Side-chain replacements in a minibinder against a putative phage metallopeptidase

The binder covered a surface where strands and loops near the target's N terminus meet a helical stretch rich in aromatic residues. The target was a putative phage metallopeptidase domain-containing protein from Porcincola intestinalis, possibly one domain of it, and the binder was a helical miniprotein of 69 residues. All structures and effects on binding came from computational prediction, not from experiments.

Target sequence: MSKEPERAYLSDEFSKMGKEIIDGHADLQFITELGLTIGFLTSNKLKKHDGMAVFADCRKVSEFYKQEFVPFDFLITVYQNTCEFAHFTEKEYRILLYHELLHVGAKQNEKTGEVSMFVRPHDVQEFRTIIDQFGIDWATKGIRPSDSVHAGKFVGELYDEGEDTEEKTGEEDQIQA

Starting binder: MPKMTRQDVGIAVFVVLQRPVDEGRLTEAEALEVGDDALEFHRDRGGDVTADEVVDRAARFLERVLARN

Modelled complex:
């Protein structure tokens, strides 16, 4: 029983919610503009990473799978039992889906129109006690917490997927209480 | 009542195969064998299969393919 294969299913409900989120957020408009396709799945799997429950993940679909089996550029899986155990409301599901959609990365070559796709890492990774006490920009002298977007952007620039780092095919996302 | 589409089958197969292929335990040609078997299963039943049945079939076929070598 514990060795059952992973199971996931297309979700019309999450697909509708995901589309509404894409349409409602300027930072996601590139998904529609570039014609990227996102599949939204649910899974009954209880997934853990480093001992912590995983609520969702985002995976880039390789060209092989797209041509043969899966007609999506990215797949977002929601681990619905985990979300239900945490008593997710509709608001929290929308935050989770927005979070996963932020992992979608793409660049378009202006001359050829070719689209390069990748999974964006989180802007920051930090201990809760540091965030709670000092914010996310504590190492940046003289910068207010609202300027933490710049530190996250700076980290993103260090990991620009269009230049050299395409080793990772997906991100697992956890929410710590 | 819910009939799986060919797309549903493809997603189920992808989920089963992704890790073994990424780990180099399965070639893309071998992944095609597993996928084609699942698609044939779906077609032979006129789409009247559940996602669990497709996953179980793909997983069992995968085990046979892995056991070859």
């Amino acid at each position: 029983m514990s060795k059952e294969p992973e199971r996931a299913y297309l979700s019309d409900e999450f697909s509708k919610m995901g589309k509404e989120i894409i349409d409602g957020h300027a930072d996601l408009q590139f998904i529609t503009e570039l014609g990227l396709t996102i599949g939204f799945l649910t899974s009954n799997k209880l997934k853990k990473h480093d001992g912590m429950a995983v609520f969702a993940d985002c995976r880039k679909v390789s060209e092989f799978y797209k041509q043969e089996f899966v007609p999506f550029d990215f797949l977002i899986t929601v681990y619905q039992n985990t979300c239900e155990f945490a008593h997710f409301t509709e608001k929290e599901y929308r935050i989770l889906l927005y979070h996963e959609l932020l992992h979608v990365g793409a660049k378009q070559n202006e001359k050829t129109g070719e689209v390069s796709m990748f999974v964006r890492p989180h802007d920051v990774q930090e201990f809760r006690t540091i965030i709670d006490q000092f914010g996310i920009d504590w190492a940046t002298k003289g910068i207010r917490p609202s300027d933490s977007v710049h530190a996250g952007k700076f980290v993103g620039e260090l990991y620009d997927e269009g230049e050299d780092t395409e080793e990772k095919t997906g991100e697992e996302d956890q929410i710590q209480a | 009542m819910p009939k799986m589409t060919r797309q549903d089958v493809g997603i189920a197969v992808f989920v089963v195969l992704q890790r073994p292929v990424d780990e180099g335990r399965l070639t893309e040609a071998e992944a095609l064998e597993v996928g084609d078997d699942a698609l044939e299963f779906h077609r032979d039943r006129g789409g009247d299969v559940t996602a669990d049945e497709v996953v179980d079939r793909a997983a069992r076929f995968l085990e046979r393919v892995l056991a070859r070598n």

Each mutant was compared with the parent sequence, meaning the best design up to that point. All replacements were in the binder.

(1) The first mutant carried p.Phe14Tyr/p.Asp52Phe. In helix 1, Phe14 lay against target Val61, Tyr65, Val70 and Leu75; in helix 3, Asp52 bonded to target Arg7 and Tyr9. Predicted binding was essentially unchanged, and the parent sequence stayed. Tyr14 kept its neighbours except Val61, while Phe52 merely rested on Arg7, and binder Asp56 lost its salt bridge to that arginine. Opposing effects may have cancelled.

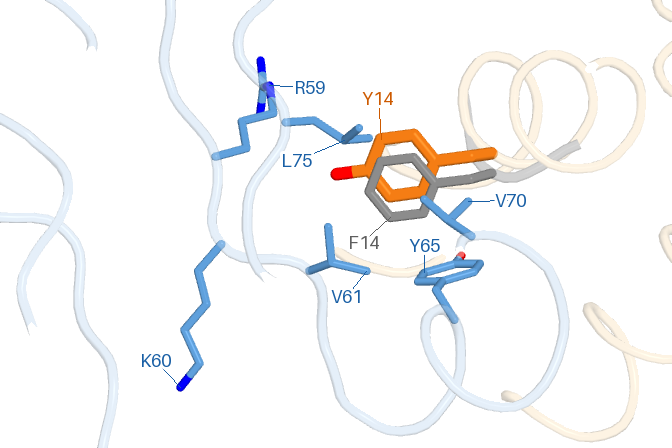
Close-up of p.Phe14Tyr (old side chain gray, new one orange) with target Arg59, Lys60, Val61, Tyr65, Val70 and Leu75 in blue. Only one of the repeated predictions is pictured each time, with dashes for its possible hydrogen bonds; the discussion ignores those that don't recur across predictions.

(2) The replacement p.Val16Arg altered a helix 1 residue that grazed target Glu6. It was predicted to be tolerated but was not kept. Arg16 only brushed target Pro5 and Glu6 and formed no salt bridge, suggesting a peripheral position.

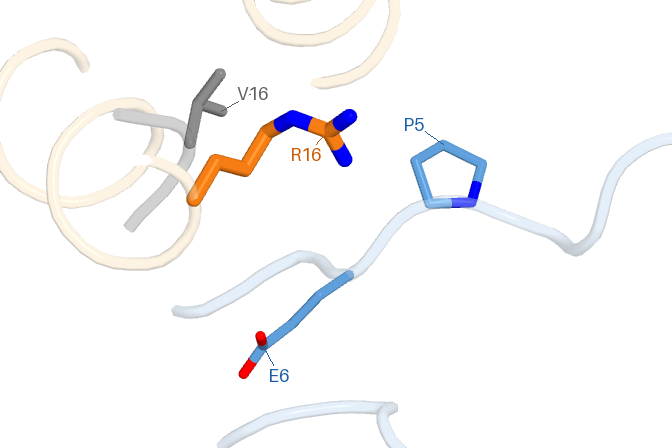
Close-up of p.Val16Arg with target Pro5 and Glu6.

(3) In p.Ile11Thr/p.Glu28Ala/p.Asp56Glu, the original residues had contacted target Leu10, Leu41 and Phe72 (Ile11), Phe64 (Glu28, in helix 2) and Arg7 (Asp56). The mutant underperformed in silico and could not be placed reliably on the target. A polar threonine may suit the hydrophobic patch poorly, although the other replacements could also have been responsible.

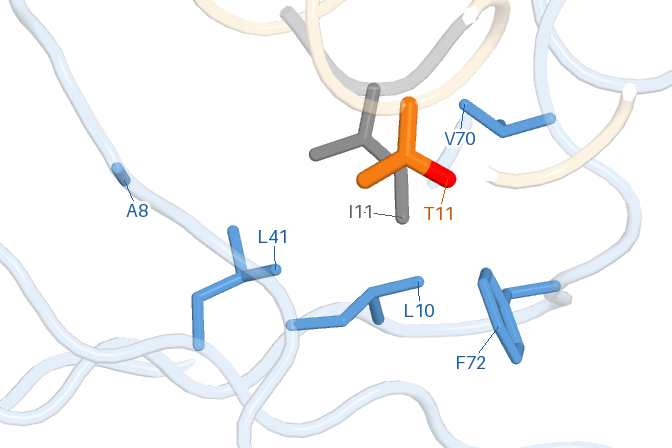
Close-up of p.Ile11Thr with target Ala8, Leu10, Leu41, Val70 and Phe72.

(4) Next, p.Asp8Gln/p.Ile11Arg changed the same isoleucine along with Asp8, which lay at the fringe of target Leu10. This mutant was expected to be a weaker binder, and its binding mode was uncertain. A long, charged arginine among nonpolar side chains was the likelier cause.

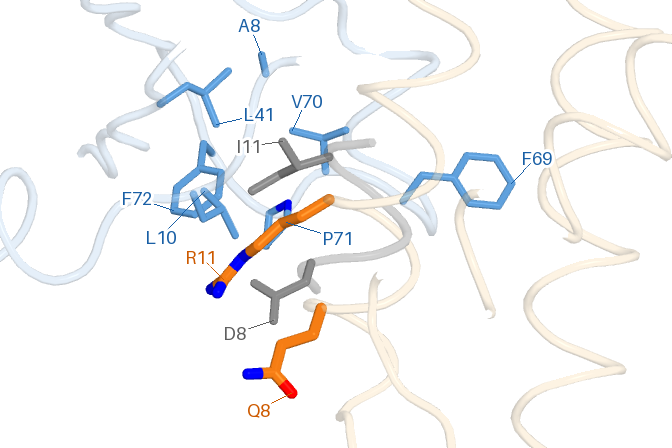
Close-up of p.Asp8Gln/p.Ile11Arg with target Ala8, Leu10, Leu41, Phe69, Val70, Pro71 and Phe72.

(5) With p.Phe14Met/p.Glu28Val, the affected residues were those facing the target's Tyr65 pocket and Phe64, respectively. The prediction came out level, leaving the parent sequence in place. Met14 still reached target Tyr65, Val70 and Leu75, and Val28 still met Phe64. Both sites apparently accepted other nonpolar shapes.

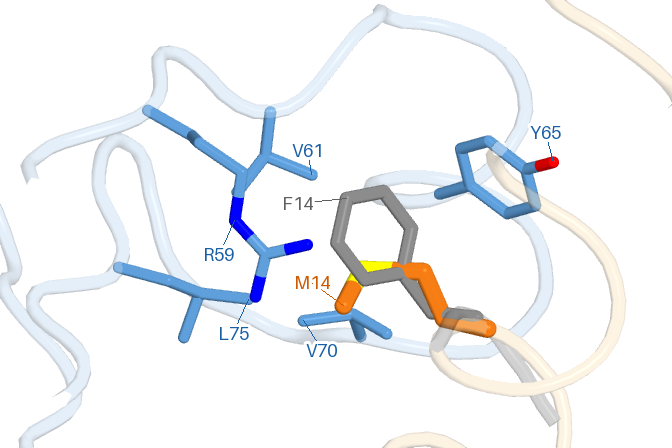
Close-up of p.Phe14Met with target Arg59, Val61, Tyr65, Val70 and Leu75.

(6) The combination p.Phe14His/p.Asp22Tyr/p.Asp56Asn replaced the pocket phenylalanine, an aspartate that skimmed target Thr169, and the aspartate paired with target Arg7. It was predicted to be damaging, and no dependable arrangement of the complex emerged. A smaller, more polar ring in the pocket and the loss of charge at position 56 were both plausible causes.

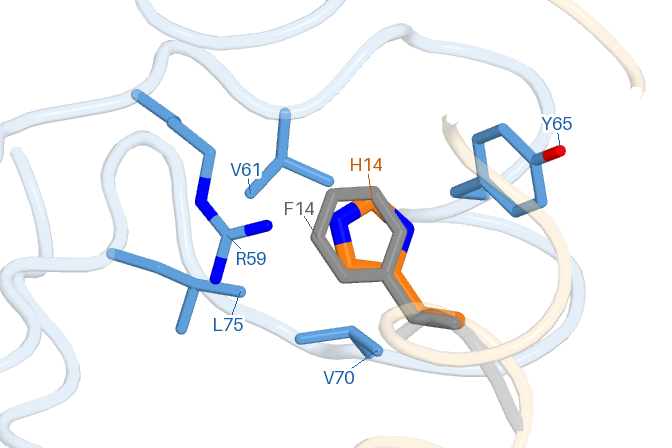
Close-up of p.Phe14His with target Arg59, Val61, Tyr65, Val70 and Leu75.

(7) Before p.Leu17Ser/p.Ala59Ser, Leu17 in helix 1 made only glancing contact with target Tyr65, and Ala59 in helix 3 sat on target Pro5. The pair was predicted to boost binding greatly and became the parent sequence. Ser17 hydrogen-bonded to Tyr65, including through backbone, whereas Ser59 only grazed Pro5. Binder Gln18 gave up its bond to target Arg59 and instead lay against Tyr65 with a backbone hydrogen bond. The small serine probably let helix 1 settle around this tyrosine, though neither replacement was tested alone.

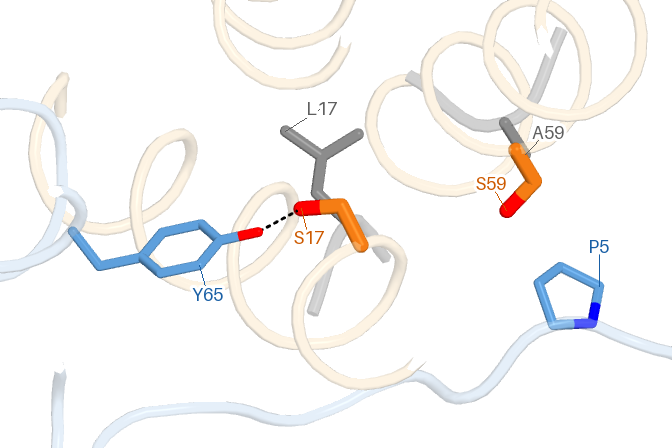
Close-up of p.Leu17Ser/p.Ala59Ser with target Pro5 and Tyr65.

(8) On this background, p.Phe14Tyr was tested by itself. Phe14 now touched target Arg59, Val61, Tyr65, Val70 and Leu75. The mutant came out ahead in the prediction and was carried forward. Tyr14 retained Tyr65, Val70 and Leu75 and made no new hydrogen bond, so the contacts did not explain the gain. In the first mutant, the benefit may have been masked by Phe52 or may have needed the serines.

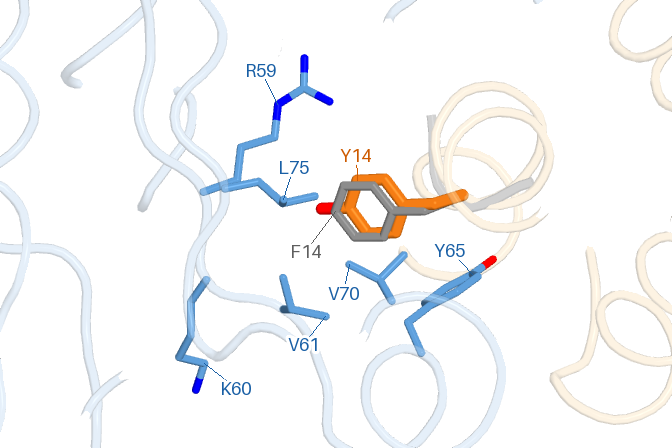
Close-up of p.Phe14Tyr with target Arg59, Lys60, Val61, Tyr65, Val70 and Leu75.

(9) The set p.Tyr14Phe/p.Ser17Glu/p.Asp52Asn changed the pocket tyrosine, the serine bonded to target Tyr65, and the aspartate paired with target Arg7. It was predicted to diminish binding sharply. Phe14 kept the same neighbours and Glu17 still hydrogen-bonded to Tyr65, but the backbone bonds from positions 17 and 18 vanished. Asn52 offered Arg7 a hydrogen bond in place of a salt bridge. Crowding at Tyr65, the lost charge and the reversal of the previous gain may all have contributed.

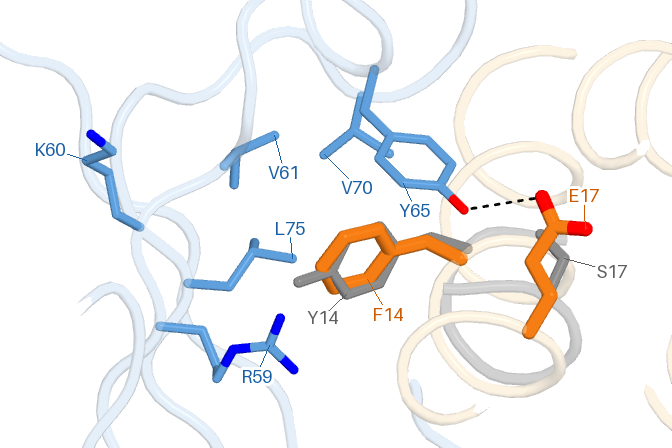
Close-up of p.Tyr14Phe/p.Ser17Glu with target Arg59, Lys60, Val61, Tyr65, Val70 and Leu75.

(10) For p.Asp8Gln/p.Ala51Pro, Asp8 had no stable partner, and Ala51 in helix 3 rested on target Tyr9. The mutant was indistinguishable from the parent sequence in silico and was set aside. Gln8 brushed target Leu10, and Pro51 preserved the Tyr9 contact. This tolerance of Gln8 pointed further to Arg11 as the problem in mutant 4.

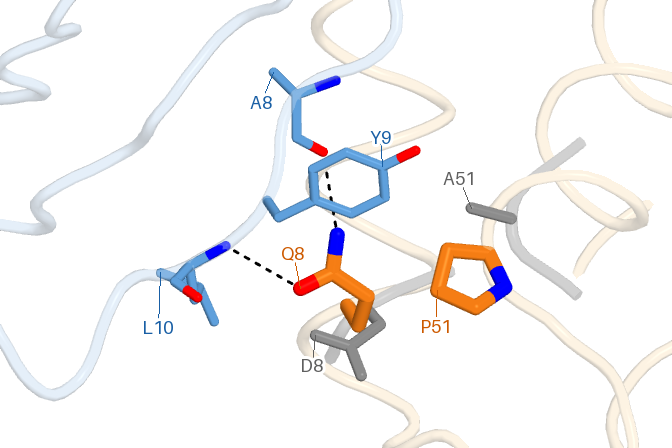
Close-up of p.Asp8Gln/p.Ala51Pro with target Ala8, Tyr9 and Leu10.

(11) The next mutant was p.Ile11Val/p.Asp36Asn/p.Val55Thr. By then Ile11 contacted target Leu41 and Val70, Asp36 in helix 2 had no lasting contact, and Val55 lay on target Pro5 and Arg7. The combination was predicted to be advantageous and became the parent sequence. Val11 met Leu10 and Leu41, Thr55 kept Pro5, and Asn36 remained unengaged. Binder Val15 gained contact with target Ala8, and binder Asp52 regained hydrogen bonds to Arg7 and Tyr9. The shorter valine may have allowed a closer approach to the strand, but its share could not be separated.

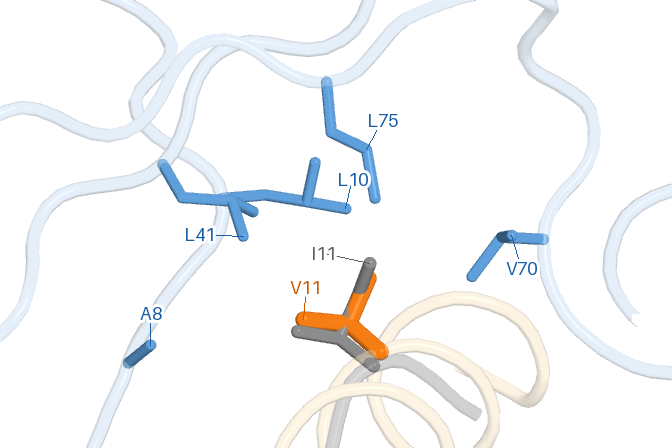
Close-up of p.Ile11Val with target Ala8, Leu10, Leu41, Val70 and Leu75.

(12) In p.Arg19Glu/p.Ala51Pro, the alanine on target Tyr9 was changed together with Arg19, which formed a salt bridge with target Glu171 but lay near the like-charged Lys45. Predicted binding hardly moved, and neither replacement was kept. Glu19 lost the bridge and only skimmed Lys45, while Pro51 again met Tyr9. Relief of repulsion may have offset the lost attraction.

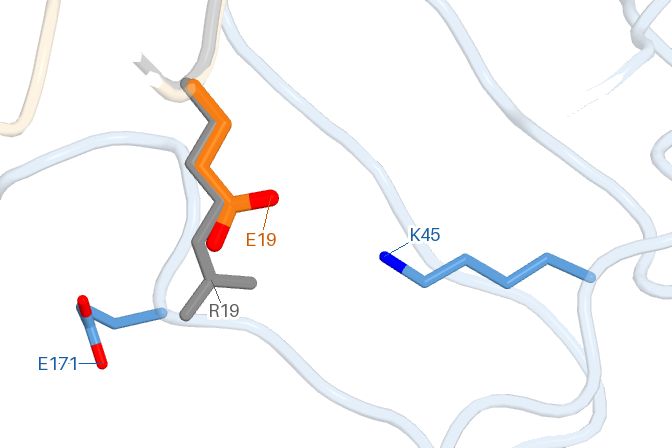
Close-up of p.Arg19Glu with target Lys45 and Glu171.

(13) The pair p.Gln18Glu/p.Leu32His involved the glutamine on target Tyr65 and a helix 2 leucine covering target Phe64, Glu68 and Phe69. Both were predicted to be tolerated together, with no change of parent sequence. Glu18 held Tyr65 and added a salt bridge to target Arg59; His32 kept Phe64 and hydrogen-bonded to Glu68 but lost Phe69. The new polar bonds may only have compensated for reduced hydrophobic contact.

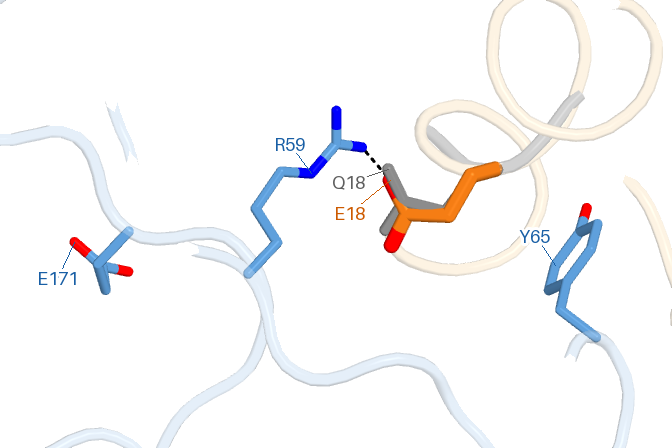
Close-up of p.Gln18Glu with target Arg59, Tyr65 and Glu171.

(14) Helix 1 received p.Arg6Ala/p.Gln7His/p.Val11Leu. Arg6 had grazed target Glu68, Gln7 had touched Leu10 and Pro71, and Val11 had touched Leu10 and Leu41. The mutant came out behind in the prediction. Ala6 had no partner, His7 kept only Pro71, and Leu11 extended to target Leu75. Leucine may have fitted poorly despite its longer reach, or the losses at positions 6 and 7 may have dominated.

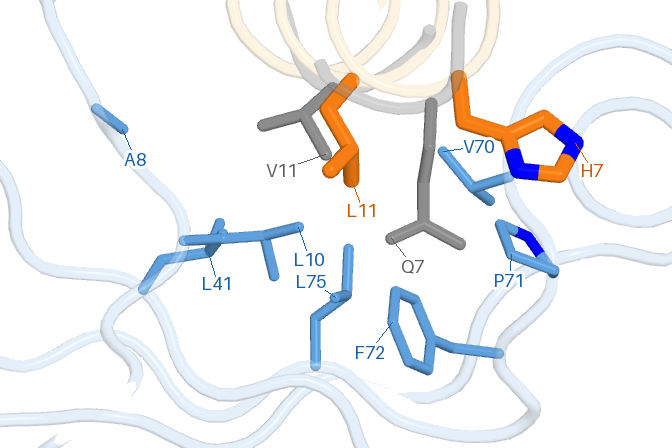
Close-up of p.Gln7His/p.Val11Leu with target Ala8, Leu10, Leu41, Val70, Pro71, Phe72 and Leu75.

(15) In p.Glu23Gln/p.Ala51Lys, Glu23 had been near the like-charged target Glu171, and Ala51 on target Tyr9. The predicted effect was neutral, and the parent sequence stayed. Gln23 made no stable contact, and Lys51 lay against Tyr9. The repulsion was probably minor, and position 51 appeared permissive.

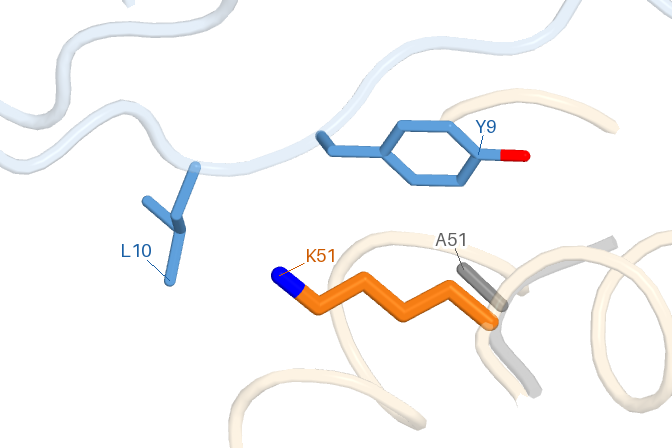
Close-up of p.Glu23Gln/p.Ala51Lys at position 51, with target Tyr9 and Leu10.

The best design overall was mutant 11, carrying p.Ile11Val/p.Phe14Tyr/p.Leu17Ser/p.Asp36Asn/p.Val55Thr/p.Ala59Ser relative to the start. It far outperformed the starting binder in silico, and its interface was predicted with confidence.

Final binder: MPKMTRQDVGVAVYVVSQRPVDEGRLTEAEALEVGNDALEFHRDRGGDVTADEVTDRASRFLERVLARN

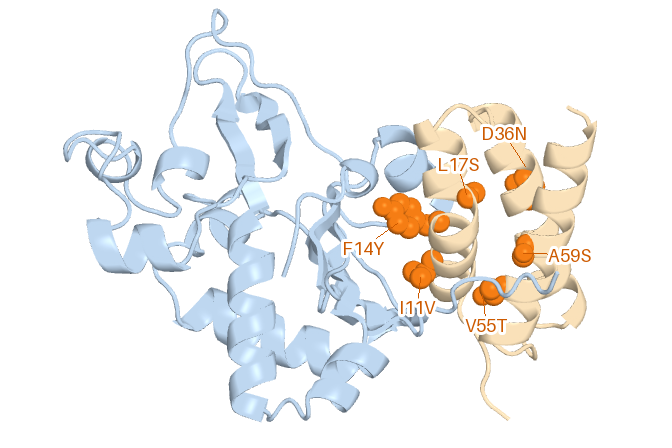
The final complex, with the target in pale blue, the binder in pale orange, and side chains that differ from the start as orange spheres.

The predictions favored an interface built mainly on helix 1: a compact, branched hydrophobic residue at binder position 11 against target Leu10 and Leu41, tyrosine at 14 against Tyr65, Val70 and Leu75, and a small hydrogen-bonding residue at 17, with Gln18 alongside, engaging Tyr65. Binder positions 28, 31 and 32 covered target Phe64, with some latitude at 28 and 32. The best design also kept Asp52 and Asp56 beside target Arg7, although one mutant lost both salt bridges without a net predicted cost. Positions 8, 16, 19, 23 and 51 accepted the changes tried. The predictions argued against threonine, arginine or leucine at 11, histidine at 14 and glutamate at 17, with the caution that each was tested only alongside other replacements.